# A nanobody at the surface of ribosomal protein uL24

Target, bacterial large ribosomal subunit protein uL24: MRLKRGDQVQVLAGEDRGKGPAEILRVLHETGHVIVKGVNMQTKHVRRSQEDPKGGVREQEGKVHASNVLMWSDKLKRGVRLRYEVRDGKKVRVGTCGTVFD

Starting nanobody: QVQLVESGGGSVQAGGSLRLSCAASGYTDSIYAMGWFRQAPGKEREGVAALGIFSGRTYYADSVKGRFTVSLDNAKNTVYLQMNSLKPEDTALYYCAAAVRSEVYKLSVEDYAYWGQGTQVTVSA

Folding the sequences together gives this model.
């Protein structure tokens, strides 16, 4: 996956469509999903138990499939696609806007 | 750091209304939830109302449902608590609080990292 924790992205689908920039909090490599700050907010009812004595209602970000986000370009103020380029012997991520994101 | 400043407290008679305000400043992009808590003399601080910043969902203690409304003015980073049909048992020091974690039990004191100094609400019989 080309996306990394800390990347700023724009959301392309769902109730949060158009939100950006928004930070990737976690990458779920096995399923091709990301957790994005403030995006896909879900309510969970957690029952009180010995292991979770607080129990109750909480909110948290749900997962977002990586195909539904694009890297945010500050230059263009929108999401852009990424490609890899080799620069100075290193593989870097470059947006269609020309920005290097590494 | 987040700074919270409450205002709007005062004295009213039972059945009256007050509106509290809480202005947030500093590193406000980190805030996931804003909440109102209260503490009466000799009692522990308890959750009153809360609002998820990103979801817009609101949460209320059973004792205030239907009487209190929490709302947000995002442009001013200010949360409000509209308190209607006030009762003497609502008398307390009211605190604004901010949570900076995504997984927050909305009315739980220990999940809020930043607190205001409090504004007194006194409801006479």

The site centres on the target's strand from Gly56 to Glu61, with Lys37, Met41, Thr43, Val46 and Asp52 nearby. All three of the binder's CDR loops reach it. Numbering runs sequentially along each chain, not by an antibody scheme. Every structure and binding outcome here is computed; none is measured.

Each trial mutates the binder and is compared with the best design so far, initially the starting nanobody.

## CDR3 and the flanking loops

Q: Is it favourable to put aspartate in place of Glu103, isoleucine in place of Tyr105 and lysine in place of Glu110?

A: No, the prediction is unfavourable. In CDR3, Glu103 starts against target Gln60, while Tyr105 covers target Val46 and Arg58 and hydrogen-bonds to Asp52. The variant has no reliable placement, so its contacts are unknown.

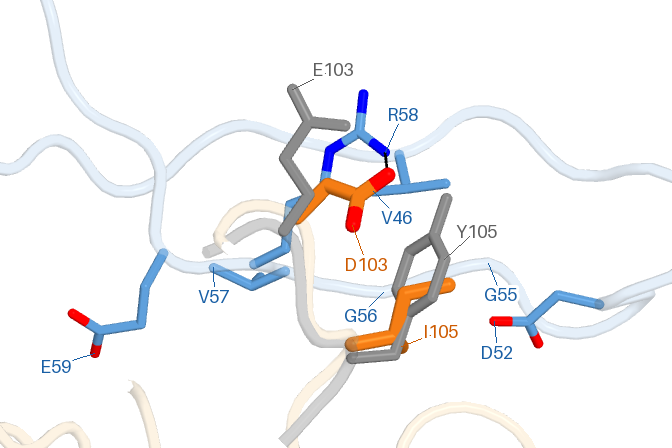
Isoleucine in place of Tyr105 and aspartate in place of Glu103 near target Val46, Asp52 and Arg58, with old side chains gray, new ones orange and the target blue. Dashes in these pictures mark polar contacts in a single prediction; the text counts only contacts that most of the models share.

Q: Is leucine in place of Asp29, with phenylalanine in place of Tyr32 and threonine in place of Ser102, an upgrade?

A: No, a large predicted downgrade. Originally Asp29 makes a backbone hydrogen bond to target Lys37, and Tyr32 and Ser102 both bond to target Glu61. Losing the tyrosine hydroxyl may matter, but the variant's position is too uncertain to tell.

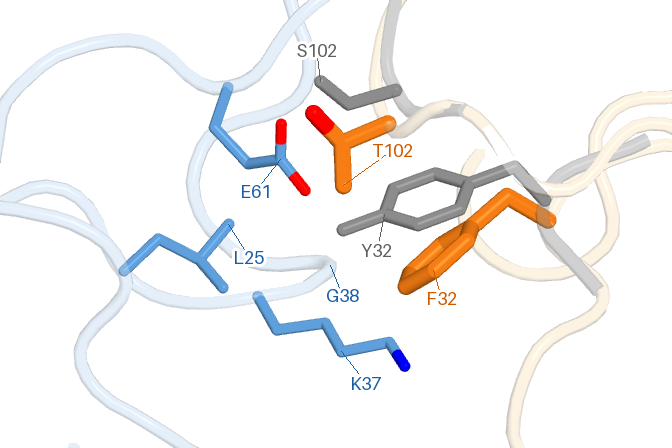
Phenylalanine in place of Tyr32 and threonine in place of Ser102, overlaid on the earlier pose near target Lys37 and Glu61.

Q: How would you rate aspartate in place of Glu103, arginine in place of Tyr105 and serine in place of Asp111?

A: Harmful, the model suggests. Tyr105's broad ring contact is given up, whereas Asp111 only grazes target Lys54. No dependable pose emerges to explain the result.

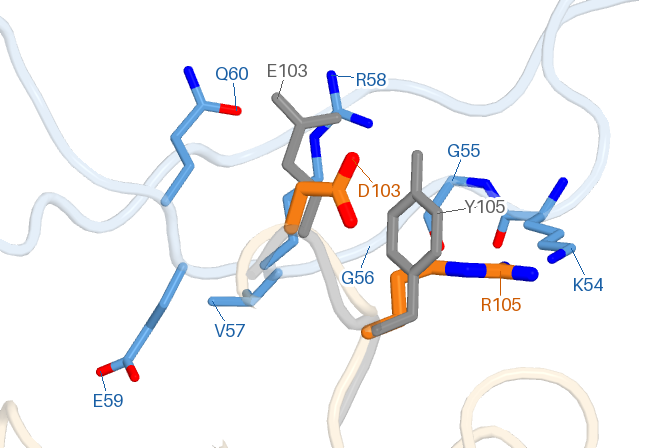
Arginine in place of Tyr105 and aspartate in place of Glu103, overlaid on the earlier pose along target Lys54 to Gln60.

Q: Say we engineer methionine in place of Phe54, glutamine in place of Glu103 and proline in place of Asp111. Gain, loss or no real change?

A: A predicted loss. In CDR2, Phe54 rests on target Lys37, Gly38 and Met41. Flexible methionine may replace that ring poorly, though the variant's binding geometry is unresolved.

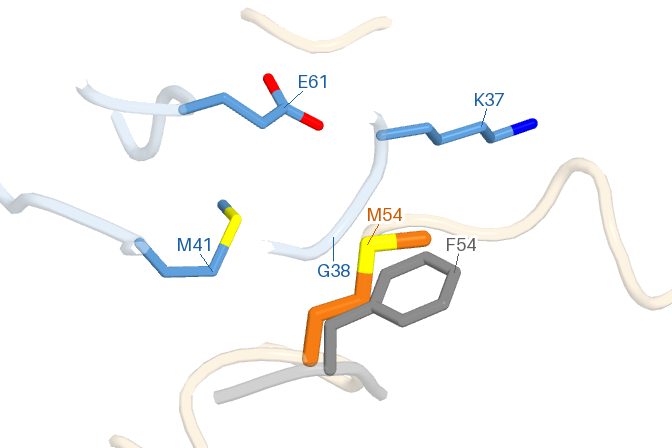
Methionine in place of Phe54 near target Lys37, Gly38 and Met41.

## The strand around target Glu59

Q: Would arginine in place of Glu103 strengthen the grip?

A: Yes, it strengthens predicted binding. Glutamate merely leans on target Gln60; arginine also hydrogen-bonds to it and pairs its backbone with that of target Glu59. These bonds probably outweigh the like charge of nearby target Arg58 and the loss of binder Asp29's bond to Lys37. Arg103 is carried forward.

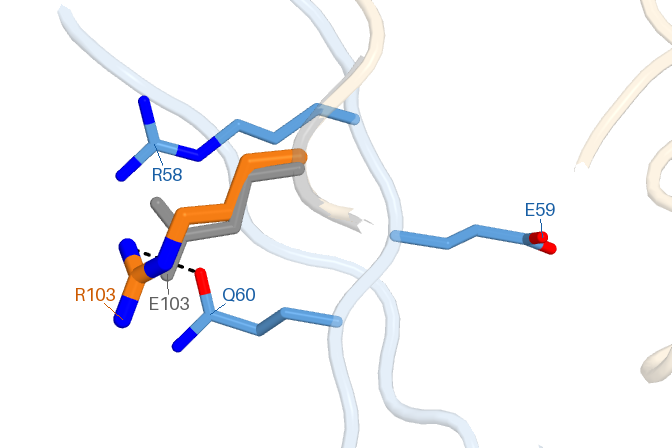
Arginine in place of Glu103 beside target Arg58, Glu59 and Gln60.

Q: Could you say whether leucine in place of Phe54, arginine in place of Tyr59 and phenylalanine in place of Tyr105 are favourable together?

A: No, strongly unfavourable in the model. Binder Tyr59 hydrogen-bonds to target Glu59, and Tyr105 now bonds to target Arg58. Both hydroxyls go, along with the Phe54 ring, and no trustworthy pose shows which matters.

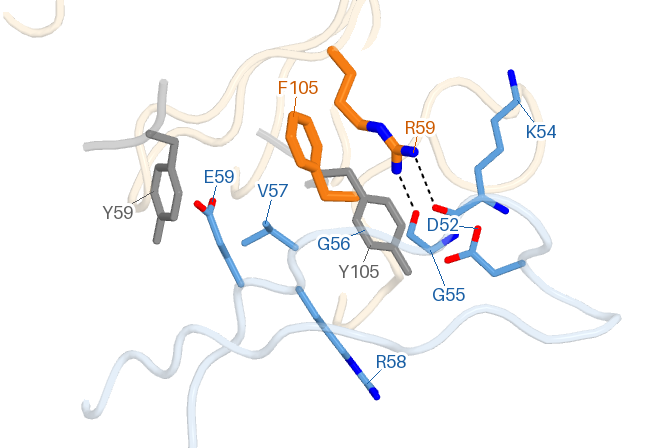
Phenylalanine in place of Tyr105 and arginine in place of Tyr59 near target Val57, Arg58 and Glu59.

Q: Is serine in place of Gly52, with leucine in place of Lys106 and lysine in place of Glu110, an upgrade?

A: Yes, a predicted upgrade. Ser52 adds a hydrogen bond to target Glu59. Leu106 gives up lysine's salt bridge to Glu59 but lies against target Arg58 and Glu59 and bonds backbone to backbone with Val57. Binder Val104 gains a similar bond with Glu59, suggesting that CDR3 pairs more fully with the strand. Lys110 makes no lasting contact. All three mutations are kept, sharing the credit.

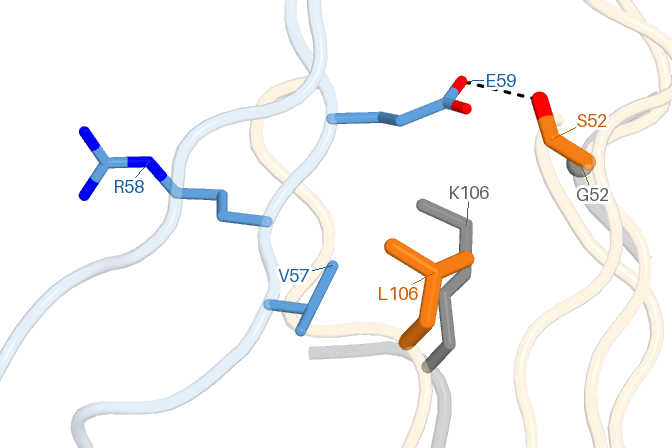
Leucine in place of Lys106 and serine in place of Gly52 beside target Val57, Arg58 and Glu59.

Q: How would you rate lysine in place of Ser55, arginine in place of Tyr59 and aspartate in place of Arg103?

A: Very harmful, by prediction. Lys55 loses serine's hydrogen bond to target Glu59, binder Arg59 loses tyrosine's contacts, and Asp103 only brushes the strand. Binder Val104's backbone bond also goes. Adding positive charge near target Glu59 seems insufficient on its own.

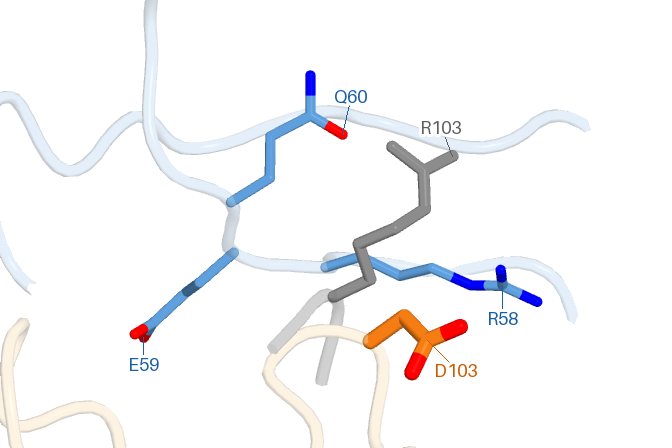
Aspartate in place of Arg103 beside target Arg58, Glu59 and Gln60.

## Around target Lys37, Met41 and Asp52

Q: Say we introduce aspartate in place of Ser30, tyrosine in place of Phe54 and isoleucine in place of Tyr105. Gain, loss or no real change?

A: A predicted gain. Where serine hardly reaches target Lys37, Asp30 forms a salt bridge. Tyr54 stays on target Gly38 and Met41 but leaves Lys37. Ile105 loses tyrosine's hydrogen bonds yet still contacts target Val46, Asp52, Gly56 and Arg58, and binder Lys110 now bridges to Asp52. The new charge pairs may explain the gain, and all three mutations are kept. Ile105 also appears in the first trial, so that loss is no verdict on it alone.

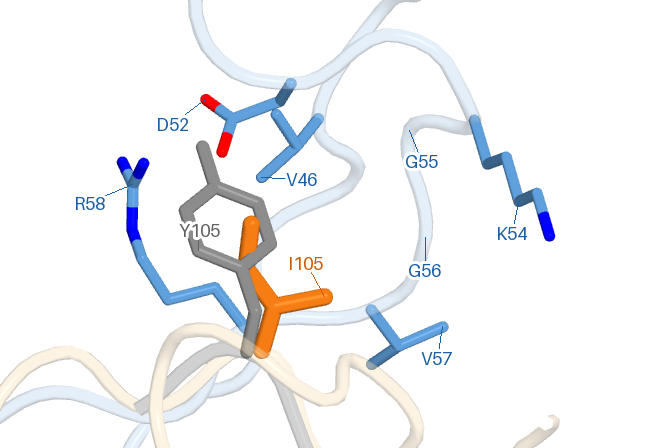
Isoleucine in place of Tyr105 near target Val46, Asp52 and Arg58.

Q: Would histidine in place of Leu106 strengthen the grip?

A: No, the modelled grip weakens. Histidine still touches target Glu59 but loses the Arg58 contact and the backbone bond to Val57. Its polar ring probably fits the strand less well than leucine.

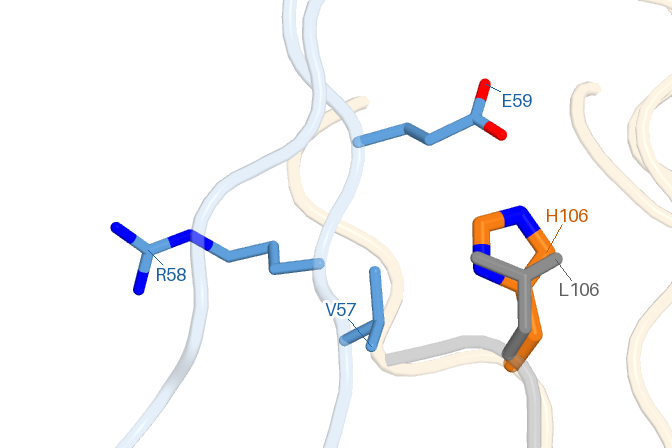
Histidine in place of Leu106 beside target Val57, Arg58 and Glu59.

Q: Is it favourable to put glutamine in place of Tyr54, tyrosine in place of Arg57 and serine in place of Val104?

A: No, the prediction is strongly unfavourable. Binder Arg57 bonds to the backbone of target Met41 and forms a salt bridge with Glu59, which tyrosine cannot do. The Tyr54 ring goes too, but the variant cannot be placed with confidence, so the cause stays open.

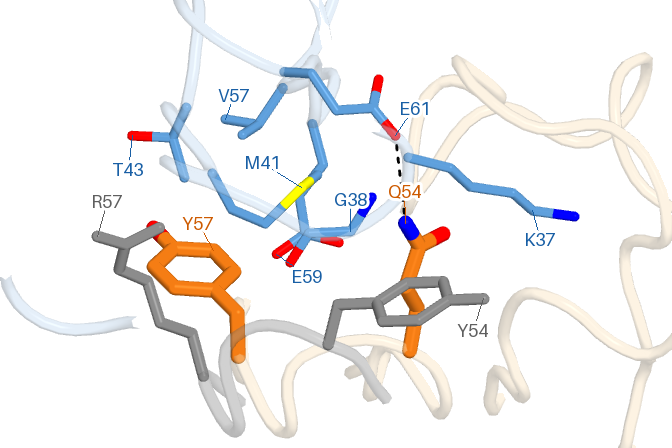
Glutamine in place of Tyr54 and tyrosine in place of Arg57 near target Met41, Thr43 and Glu59.

## Target Glu59, Glu61 and their neighbours

Q: Is lysine in place of Tyr32, with tryptophan in place of Tyr59 and isoleucine in place of Leu106, an upgrade?

A: No, a large computed downgrade. Tyr32 covers target Lys37 and Met41 and bonds to Glu61, which lysine scarcely reaches. Trp59 keeps tyrosine's packing but not its bond to target Glu59, and Ile106 keeps only its backbone bond. Binder Ser102 also releases Glu61. A new salt bridge from Arg103 to target Asp52 apparently cannot compensate.

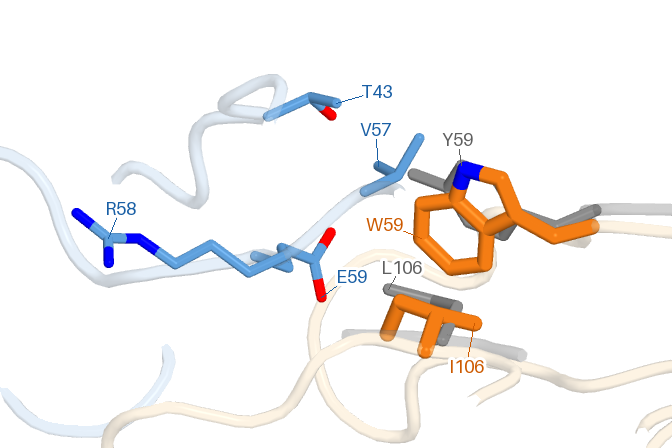
Tryptophan in place of Tyr59 and isoleucine in place of Leu106 near target Val57, Arg58 and Glu59.

Q: How would you rate proline in place of Arg103, tyrosine in place of Ile105 and glutamate in place of Lys110?

A: Very harmful, according to the model. Proline lacks a backbone NH and may disrupt pairing with target Glu59, while glutamate reverses the charge that pairs with target Asp52. Without a credible pose, both explanations are tentative.

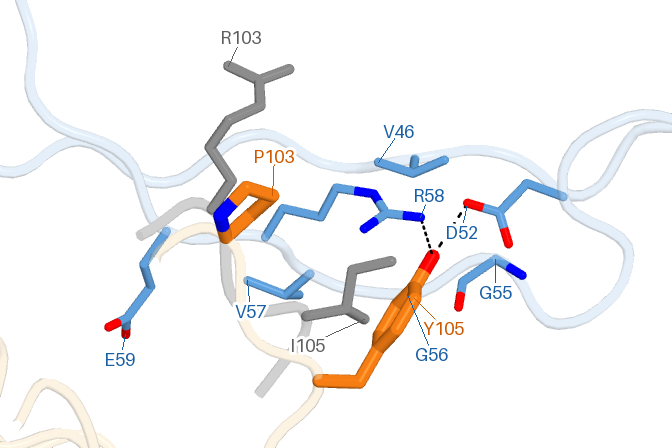
Tyrosine in place of Ile105 and proline in place of Arg103 near target Asp52, Arg58 and Glu59.

Q: Say we engineer phenylalanine in place of Ser55. Gain, loss or no real change?

A: A large predicted loss. The ring touches more of the target, from Met41 to Thr43, but cannot replace serine's hydrogen bond to Glu59. The salt bridges from binder Arg57 to Glu59 and Asp30 to Lys37 also vanish, suggesting that its bulk displaces useful neighbours.

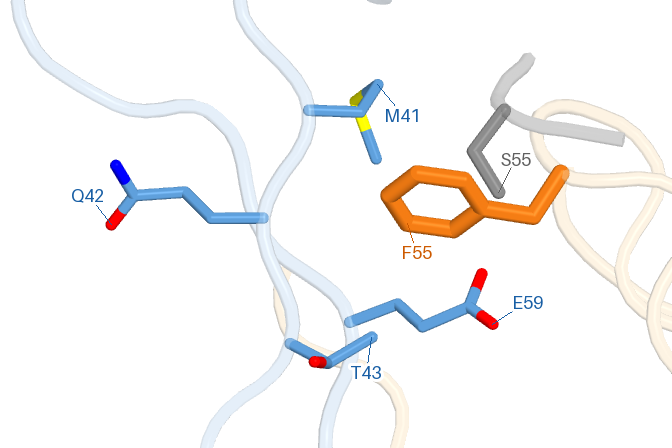
Phenylalanine in place of Ser55 beside target Met41, Thr43 and Glu59.

Q: Would arginine in place of Tyr32, threonine in place of Ser102 and serine in place of Arg103 strengthen the grip?

A: No, predicted binding weakens. Arg32 gains a salt bridge to target Glu61 but loses the ring's packing, and Thr102 loses serine's bond to Glu61. Ser103 hydrogen-bonds to target Arg58 and Gln60 but drops the backbone bond with Glu59.

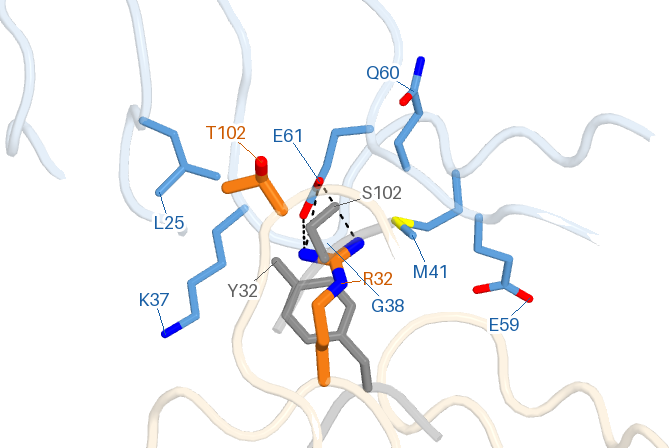
Arginine in place of Tyr32 and threonine in place of Ser102 near target Lys37, Met41 and Glu61.

Q: Could you say whether phenylalanine in place of Arg57 is favourable?

A: No, unfavourable in the model. The ring sits on target Thr43 and Val57 but forfeits the Met41 backbone bond and the Glu59 salt bridge. Binder Tyr59 also loses hold of Glu59. This spot appears to need polar bonding more than extra packing.

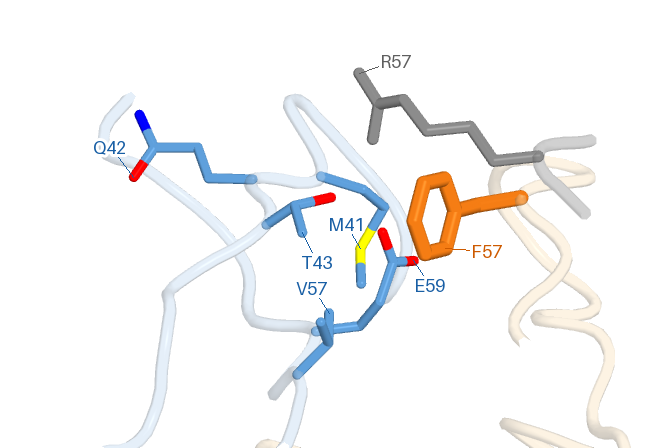
Phenylalanine in place of Arg57 near target Met41, Thr43, Val57 and Glu59.

Q: Is phenylalanine in place of Tyr54, with proline in place of Arg103 and phenylalanine in place of Ile105, an upgrade?

A: No, a steep predicted downgrade. Phe54 preserves the contacts with target Gly38 and Met41. However, Pro103 loses arginine's hydrogen bonds and Phe105 makes no consistent contact, so the trouble probably lies in CDR3.

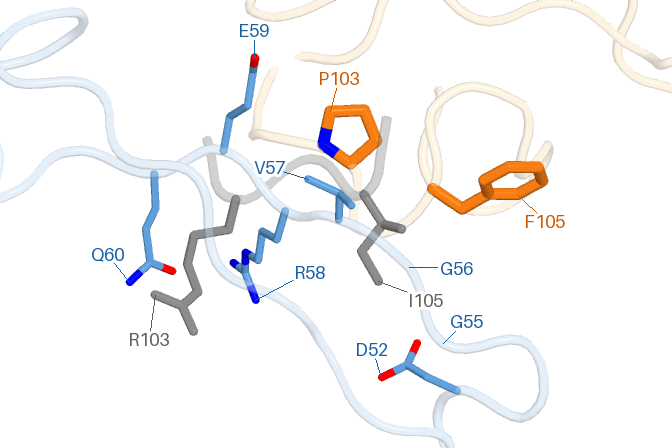
Phenylalanine in place of Ile105 and proline in place of Arg103 along target Gly55 to Gln60.

Q: How would you rate glycine in place of Ser102, histidine in place of Val104 and methionine in place of Leu106?

A: Harmful, the prediction says. Gly102 loses the bond to target Glu61, and His104 the backbone bond with Glu59. Met106 stays bonded to target Val57, but both it and binder Ile105 leave Arg58, suggesting a looser fit along the strand.

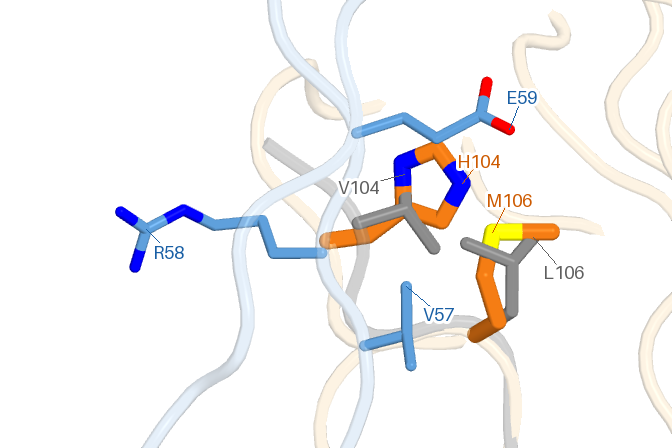
Methionine in place of Leu106 and histidine in place of Val104 beside target Val57, Arg58 and Glu59.

## What this target wants

The best design overall carries Asp30, Ser52, Tyr54, Arg103, Ile105, Leu106 and Lys110. It is predicted to bind far better than the start, with a confidently modelled interface.

Its sequence: QVQLVESGGGSVQAGGSLRLSCAASGYTDDIYAMGWFRQAPGKEREGVAALSIYSGRTYYADSVKGRFTVSLDNAKNTVYLQMNSLKPEDTALYYCAAAVRSRVILLSVKDYAYWGQGTQVTVSA

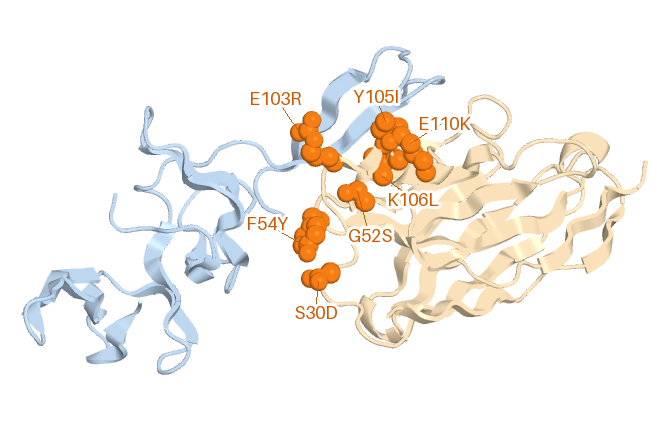
The whole final complex, target pale blue and binder pale orange, with side chains that differ from the start as orange spheres.

The predictions favor a binder built around target Glu59, which takes hydrogen bonds from binder Ser52, Ser55 and Tyr59 and a salt bridge from Arg57. They also favor a CDR3 that pairs backbones with the target strand through Arg103, Val104 and Leu106. Single mutations support a small polar residue at 55, arginine at 57 and 103, and leucine at 106.

The remaining preferences rest on combined mutations and are less certain: Tyr32 and Ser102 bonding to target Glu61, an aromatic ring at 54 on target Met41, a hydrophobic residue at 105 near target Val46, and Asp30 and Lys110 opposite target Lys37 and Asp52.

The predictions argue against phenylalanine at binder positions 55 or 57, histidine at 106 and, more tentatively, proline or aspartate at 103. Extra bulk or charge tends to fare poorly when it costs the hydrogen bonds to the target strand.